Client: The target is a bacterial catechol 2,3-dioxygenase-like lactoylglutathione lyase family enzyme: MKLARVILFTGQIEAMSKFYGDVLGLKKIVTNETGWQEFAAGGARIALHSGPSSPGRKGPKIVFHAKDVAALRETLVARGASFGKVRQGEMFCLCDGKDPDGNPIQLSDR

The starting antibody Fv, numbered sequentially along each chain, is: VH: EVQLVQSGAEVKKPGSSVKVSCKASGYTFWGDVMHWVRQAPGQGLEWIGEIDVGSDETWYNQKFKDRATLTVDKSTSTAYMELSSLRSEDTAVYYCARESFGSTPEEDSNIWGQGTLVTVSS VL: DIQMTQSPSSVSASVGDRVTITCKASQGINKFLAWYQQKPGKSPKLLIYAAFYLQSGVPSRFSDSGSGTDFTLTISSLQPEDFATYFCQQDYREPDTFGGGTKVEIK

Folding the sequences together gives this model.
Amino acid sequence: MKLARVILFTGQIEAMSKFYGDVLGLKKIVTNETGWQEFAAGGARIALHSGPSSPGRKGPKIVFHAKDVAALRETLVARGASFGKVRQGEMFCLCDGKDPDGNPIQLSDR
Amino acid sequence: EVQLVQSGAEVKKPGSSVKVSCKASGYTFWGDVMHWVRQAPGQGLEWIGEIDVGSDETWYNQKFKDRATLTVDKSTSTAYMELSSLRSEDTAVYYCARESFGSTPEEDSNIWGQGTLVTVSS
Amino acid sequence: DIQMTQSPSSVSASVGDRVTITCKASQGINKFLAWYQQKPGKSPKLLIYAAFYLQSGVPSRFSDSGSGTDFTLTISSLQPEDFATYFCQQDYREPDTFGGGTKVEIK
């Protein structure tokens, strides 16, 4: 069983598409479908679907792997991302952020 | 517009606990991170920790990890900071401060409460 | 923890003077530094986040520079309302840490 994609419902698909495409740098997959956008995220996809959303609650957190969390945070914040300070654990480090809808995202070296 | 109003000054004995409230008014409470910072009289600022209001995730300065507890009550839009095992060195003004993630058009996205003086004396 | 060392601890200056405050981090923090103004009896107010622009309503006479470990806040022409204590703060790595402050006194 493989994860094919995660679908995010959004009322601001243009802003969200710019975030995942331009800010995070995920490659856009062209579909020619109104209200739908896909992005390559390694072996799976992140998809945006027009519709009502419930951001900023205890929803799932999307974690992107980073070899160097601090360096990637620096790059993404310079592009307009919202990622907080680096937190150093014993086994790994991470930093938390949010997309434009308030969905939780994270950079982690694990 | 978001406004942070803190509970009133408190006088405490060593070894006791204090719980400071920070009530937010506005429509973006659960999209924010609430920081807690203190300032001893005539001194600089010291970060205690922060809470993601939406997820309830907390992070603490290691100095306070065993004594500080950050919570939120989403139904009243109120954040709380509790500090236990108080010592005279804990005498300070305690601030809550909002950090908003994302692009809000609001005039000041980094807003501080008015401060709460906690005095610890024998 | 990243220690933030501010200098000077105080400065006395006249209206119209150029005032420069320095902040040094104990390790590289890239551009993740903020400057705050605090007037007596008031809570701190964010002036500048170094990776970003002046906050809304902050006069253009306030500017900052630096990256890595060495940062400066400059007030290009000191005004009477600029009498305050100024703090730097890093948010590069947990925990957030603040400089010890610089008190600006107007002669």

Consultant: All structures and outcomes here are computed rather than measured, with each substitution's effect inferred from the predicted interface.

Client: What does heavy-chain Glu57Trp do?

Consultant: The modelled interaction gets weaker. Glu57, in CDR-H2, forms a salt bridge with target Lys61, which a neutral tryptophan cannot make. That is a plausible cause, though the variant has no reliable predicted structure.

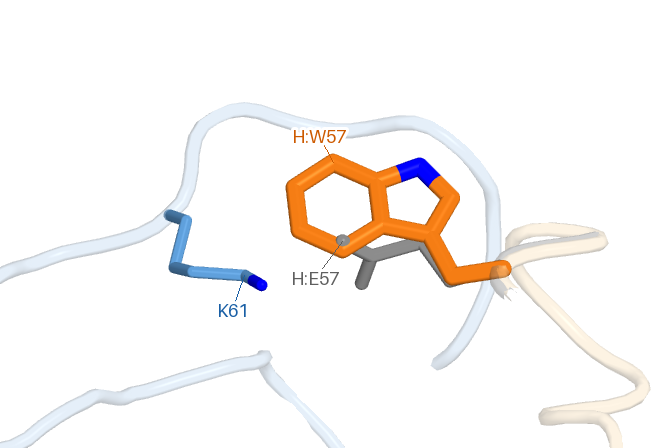
Heavy-chain Glu57Trp overlaid on the earlier design's pose near target Lys61, with the old side chain gray, the new one orange and the target blue. Each close-up shows one of several predicted models, with close polar atoms joined by dashes; the text follows the consensus of the predictions, so the two can differ.

Client: What about heavy-chain Ser55Asp with light-chain Tyr92Arg?

Consultant: The calculation strongly disfavors the pair. Ser55 only grazes target Lys58, while Tyr92, in CDR-L3, rests against target Ala70 and shares a backbone hydrogen bond with Val86. Arginine may be unwelcome near target Arg73, but the new contacts are uncertain and neither substitution is isolated.

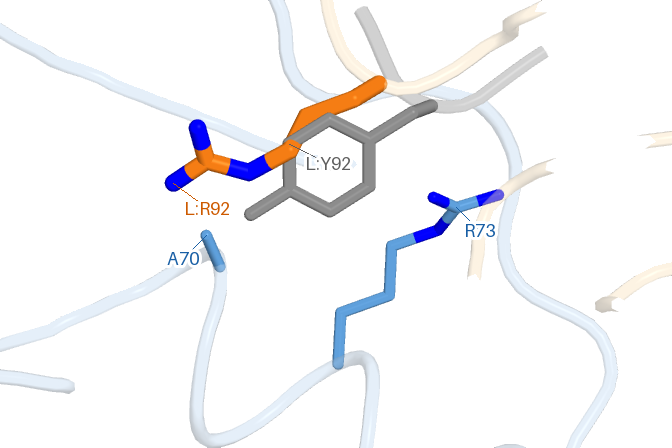
Light-chain Tyr92Arg with target Ala70 and Arg73.

Client: And heavy-chain Phe101Ile with light-chain Asp91Ser?

Consultant: This variant is less likely to bind, by the model. Phe101, in CDR-H3, lies against target Ser82, Gly97 and Lys98, and Asp91 has a backbone hydrogen bond to target Arg73. Losing either the flat ring or the negative charge could matter, and the model cannot place the replacements dependably.

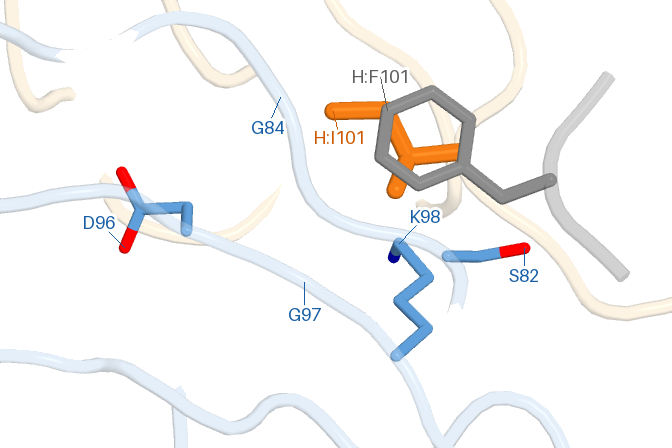
Heavy-chain Phe101Ile with target Ser82, Gly97 and Lys98.

Client: How does heavy-chain Ser55Asp fare with heavy-chain Trp59Asn?

Consultant: The combination is computed to be very unfavorable. Trp59, in CDR-H2, lies against target Arg87, and asparagine would offer that arginine far less surface. With no trustworthy geometry and Ser55 also changed, the blame cannot be assigned from this variant.

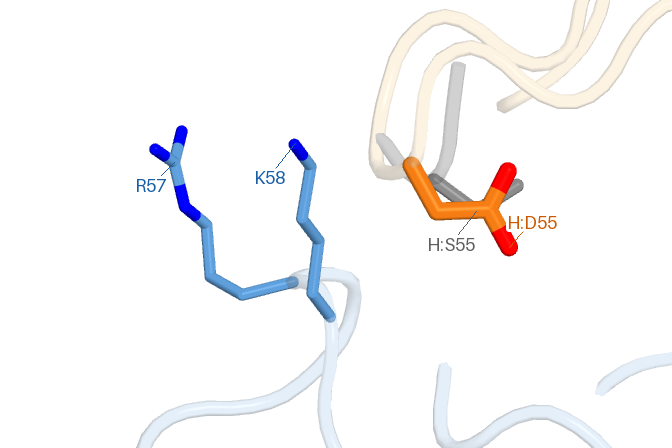
Heavy-chain Ser55Asp overlaid on the earlier design's pose, with target Arg57 and Lys58.

Client: What happens with heavy-chain Asp52Tyr?

Consultant: Binding becomes much less likely, by the model. Asp52, in CDR-H2, forms a salt bridge with target Lys98. Tyrosine removes the charge and adds bulk, either of which could explain the result, although its own position is unresolved.

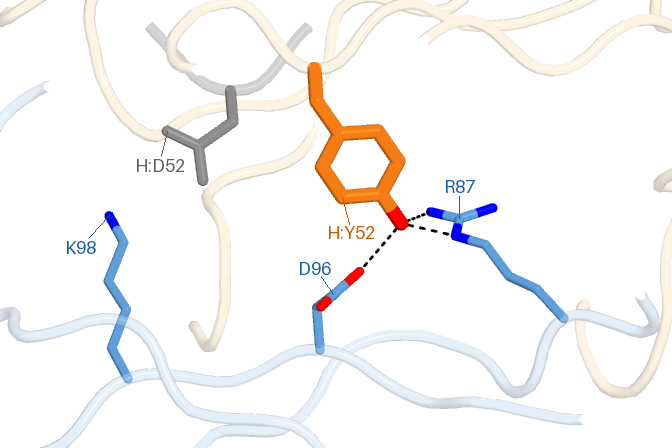
Heavy-chain Asp52Tyr with target Arg87, Asp96 and Lys98.

Client: And heavy-chain Glu57Asp with heavy-chain Phe101Ser?

Consultant: The calculation disfavors them. Aspartate keeps the charge but may fall short of target Lys61, while serine gives up the ring that meets target Ser82, Gly97 and Lys98. Both ideas rest on the old contacts, since the new arrangement is unclear.

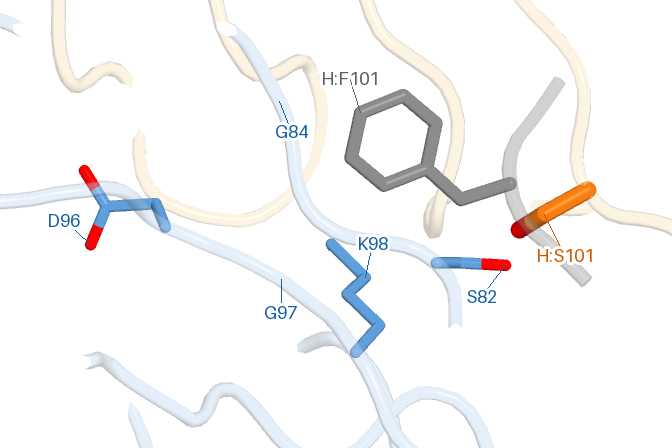
Heavy-chain Phe101Ser overlaid on the earlier design's pose, with target Ser82, Gly97 and Lys98.

Client: What about heavy-chain Trp30Tyr with light-chain Phe32Tyr?

Consultant: The modelled interaction gets much weaker. Trp30, in CDR-H1, only brushes target Gly56, Arg57 and Lys98, whereas Phe32, in CDR-L1, sits against target Arg73 and Glu74. Keeping both residues aromatic is evidently not enough, but without a dependable structure the cause stays open.

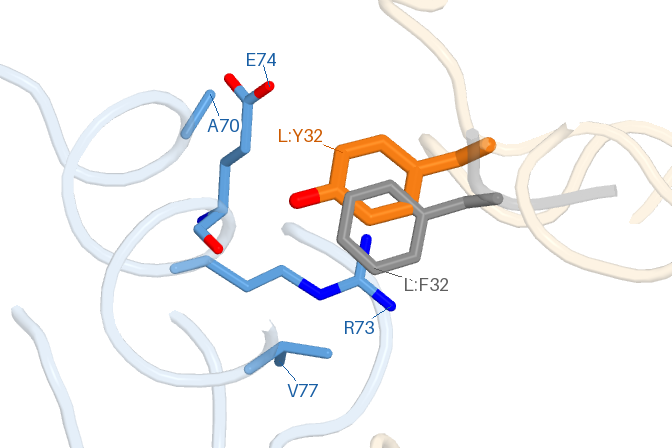
Light-chain Phe32Tyr with target Ala70, Arg73, Glu74 and Val77.

Client: How does light-chain Asn30Ser do?

Consultant: It is favored by the calculation and enters the working design. Asn30, in CDR-L1, both leans on target Glu74 and hydrogen-bonds to it. Serine keeps the bond with a smaller side chain, while heavy-chain Phe101 loses contact with target Gly97. Serine may fit more easily, but the contacts show no obvious gain.

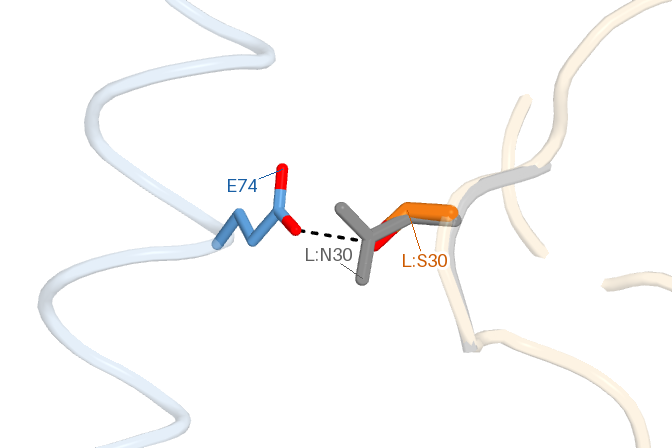
Light-chain Asn30Ser with target Glu74.

Client: And heavy-chain Gly54Glu with heavy-chain Asp108Val?

Consultant: The modelled interaction gets much stronger, and both are carried forward. In CDR-H2, Gly54 hardly reaches target Arg57 and Lys58, whereas glutamate lies along Arg57, bringing negative charge to a basic loop. In CDR-H3, Asp108 has no lasting target contact, and valine just reaches target Ser82.

Elsewhere, heavy-chain Trp59 gains contact with target Leu94, and heavy-chain Ser103 meets target Asp99 and makes a backbone hydrogen bond with Ser82. Heavy-chain Glu57 is no longer near the like charge of target Asp96, though light-chain Glu94 loses its salt bridge to target Arg87. The interface seems to resettle, and neither substitution can take the credit alone.

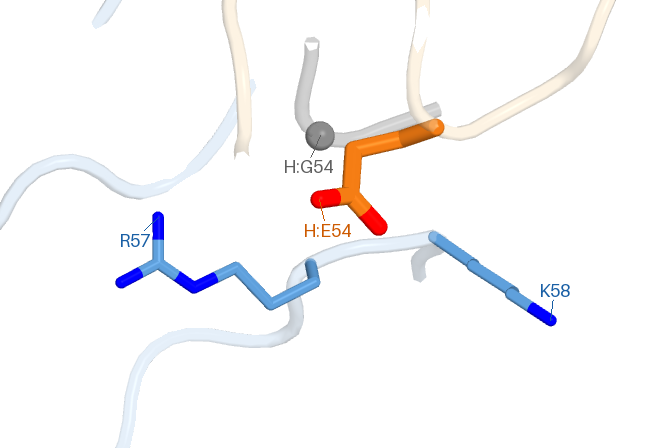
Heavy-chain Gly54Glu with target Arg57 and Lys58.

Client: What does light-chain Asp96Tyr do?

Consultant: It is computed to be highly unfavorable against the working design. This CDR-L3 aspartate forms a salt bridge with target Lys85. Tyrosine still touches the lysine and hydrogen-bonds to the backbone of target Val86, but that bridge goes, as does the one from heavy-chain Glu50. Light-chain Tyr92 also loses its backbone hydrogen bonds. Heavy-chain Glu99 pairs with the lysine instead, apparently without making up the loss.

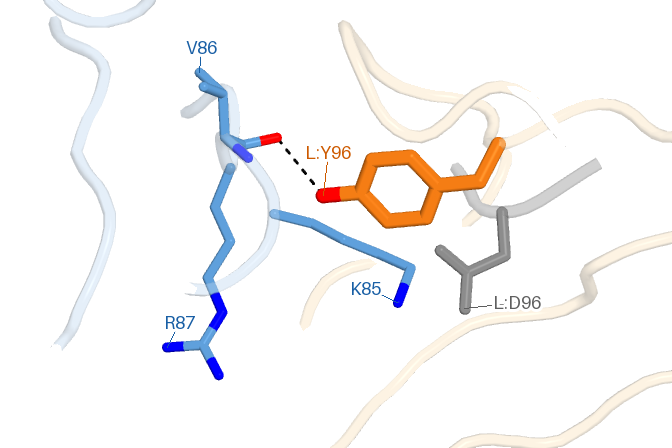
Light-chain Asp96Tyr with target Lys85, Val86 and Arg87.

Client: And light-chain Glu94Thr?

Consultant: This variant is more likely to bind, by the model, and becomes the working design. Threonine keeps glutamate's backbone hydrogen bond with target Val86 and its contact with Arg87, while adding contact with Lys85 and a hydrogen bond to the Gln88 backbone. Light-chain Arg93 also gains a bond to target Gln88, though light-chain Tyr92 loses one to target Arg73. With glutamate's salt bridge already gone, a short polar side chain probably suits this stretch better.

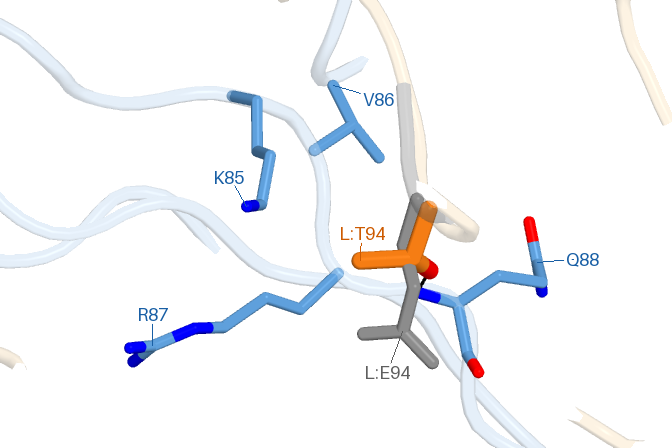
Light-chain Glu94Thr with target Lys85, Val86, Arg87 and Gln88.

Client: What about its neighbor, light-chain Arg93Leu?

Consultant: The calculation disfavors it. Leucine preserves the contact with target Val86 but cannot make arginine's hydrogen bond to Gln88, and heavy-chain Trp59 loses touch with that glutamine too. The polar tip of arginine therefore seems useful.

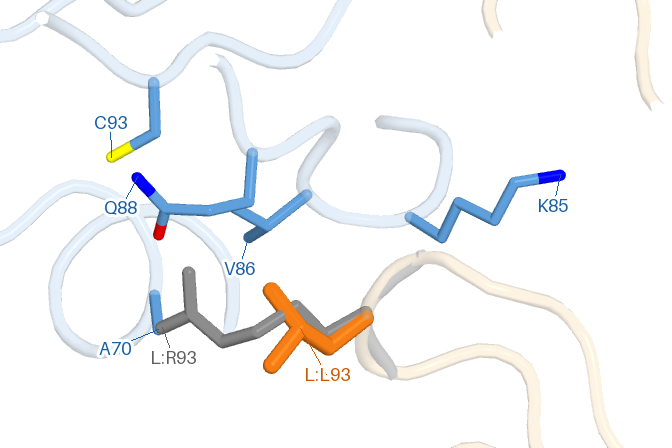
Light-chain Arg93Leu with target Val86 and Gln88.

Client: How does heavy-chain Trp59Asn fare with light-chain Arg93Gly?

Consultant: By the model, this variant is far less likely to bind. In the working design, Trp59 covers target Arg87, Gln88 and Leu94, and Arg93 engages target Val86 and Gln88. Shrinking both presumably strips much of the contact here, though no clear binding arrangement emerges.

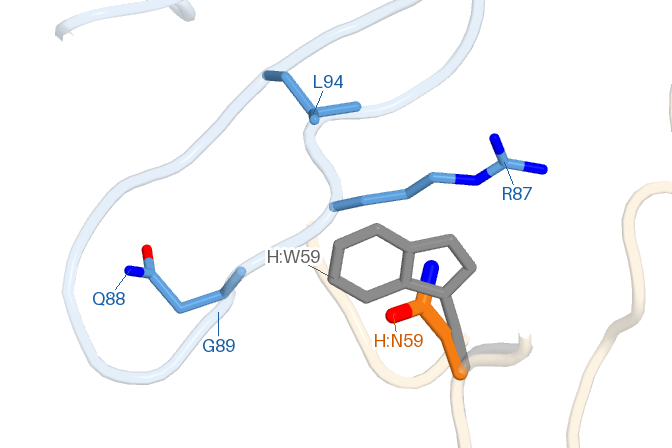
Heavy-chain Trp59Asn overlaid on the earlier design's pose, with target Arg87, Gln88 and Leu94.

Client: And heavy-chain Trp59Asn alone?

Consultant: The modelled interaction again gets much weaker, so this substitution is enough for a large loss. Asparagine's placement is uncertain, but all three variants carrying it fare very poorly, suggesting that the broad indole ring is needed against target Arg87 and its surroundings.

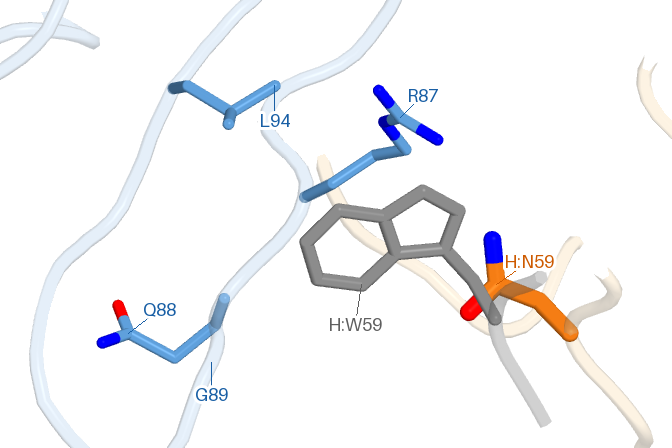
Heavy-chain Trp59Asn with target Arg87, Gln88, Gly89 and Leu94.

Client: What happens with heavy-chain Ser103Asn?

Consultant: The modelled interaction is essentially unchanged, so serine stays. Ser103, in CDR-H3, shares a backbone hydrogen bond with target Ser82 and touches Asp99 and Pro100. Asparagine keeps the Pro100 contact and bonds to its backbone, while heavy-chain Gly102 takes up a bond to target Ser82. These exchanges, with new contacts elsewhere, appear to balance.

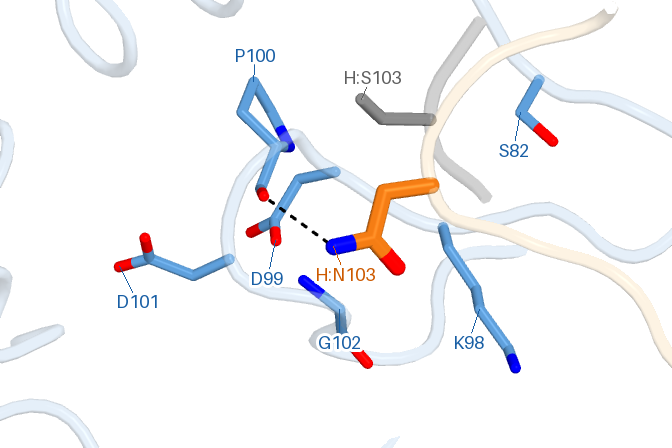
Heavy-chain Ser103Asn with target Ser82, Asp99 and Pro100.

Client: And light-chain Asp91Tyr?

Consultant: It is strongly disfavored by the calculation. In the working design, this CDR-L3 aspartate holds target Arg73 through a salt bridge and a backbone hydrogen bond. Tyrosine makes neither and only skims target Lys85, and heavy-chain Ser103 loses its hold on target Ser82 and Asp99. The earlier variant containing Asp91Ser is also consistent with a need for an acid here.

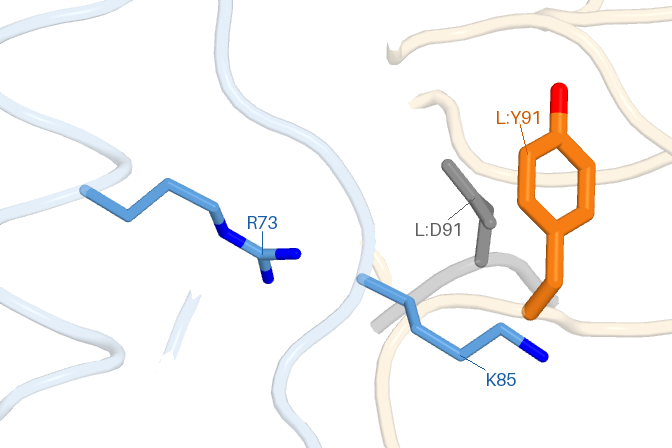
Light-chain Asp91Tyr with target Arg73 and Lys85.

Client: Which design comes out best overall?

Consultant: The one with heavy-chain Gly54Glu and Asp108Val and light-chain Asn30Ser and Glu94Thr. Its interface is confidently predicted, and by the model it is far more likely to bind than the start: VH: EVQLVQSGAEVKKPGSSVKVSCKASGYTFWGDVMHWVRQAPGQGLEWIGEIDVESDETWYNQKFKDRATLTVDKSTSTAYMELSSLRSEDTAVYYCARESFGSTPEEVSNIWGQGTLVTVSS VL: DIQMTQSPSSVSASVGDRVTITCKASQGISKFLAWYQQKPGKSPKLLIYAAFYLQSGVPSRFSDSGSGTDFTLTISSLQPEDFATYFCQQDYRTPDTFGGGTKVEIK

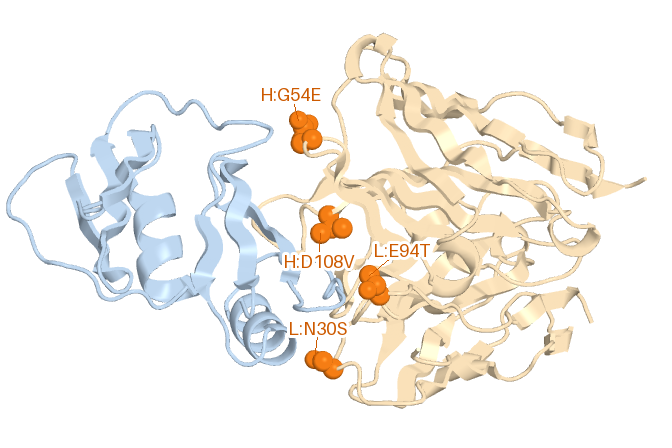
The whole final complex, with the target pale blue, the binder pale orange and side chains that differ from the start as orange spheres.

Client: What does this target want from a binder?

Consultant: The predictions favor acids facing its basic residues: light-chain Asp91 at target Arg73, light-chain Asp96 at Lys85, and heavy-chain Glu50 at Lys85 and Arg87. Heavy-chain Glu54 forms a salt bridge with target Arg57 in the best design, though its benefit is seen only together with heavy-chain Val108.

Along target Lys85 to Gln88, they favor a broad aromatic at heavy-chain 59, backbone hydrogen bonds from light-chain 92 and 94, and hydrogen-bonding side chains such as light-chain Arg93 and Thr94. A small polar residue at light-chain 30 suits target Glu74.

They argue against large aromatics in place of the acids at light-chain 91 and 96 or heavy-chain 52 and 57, and against shrinking heavy-chain Trp59. They also lean toward keeping heavy-chain Phe101 and light-chain Phe32 and Tyr92, although that evidence comes only from paired substitutions.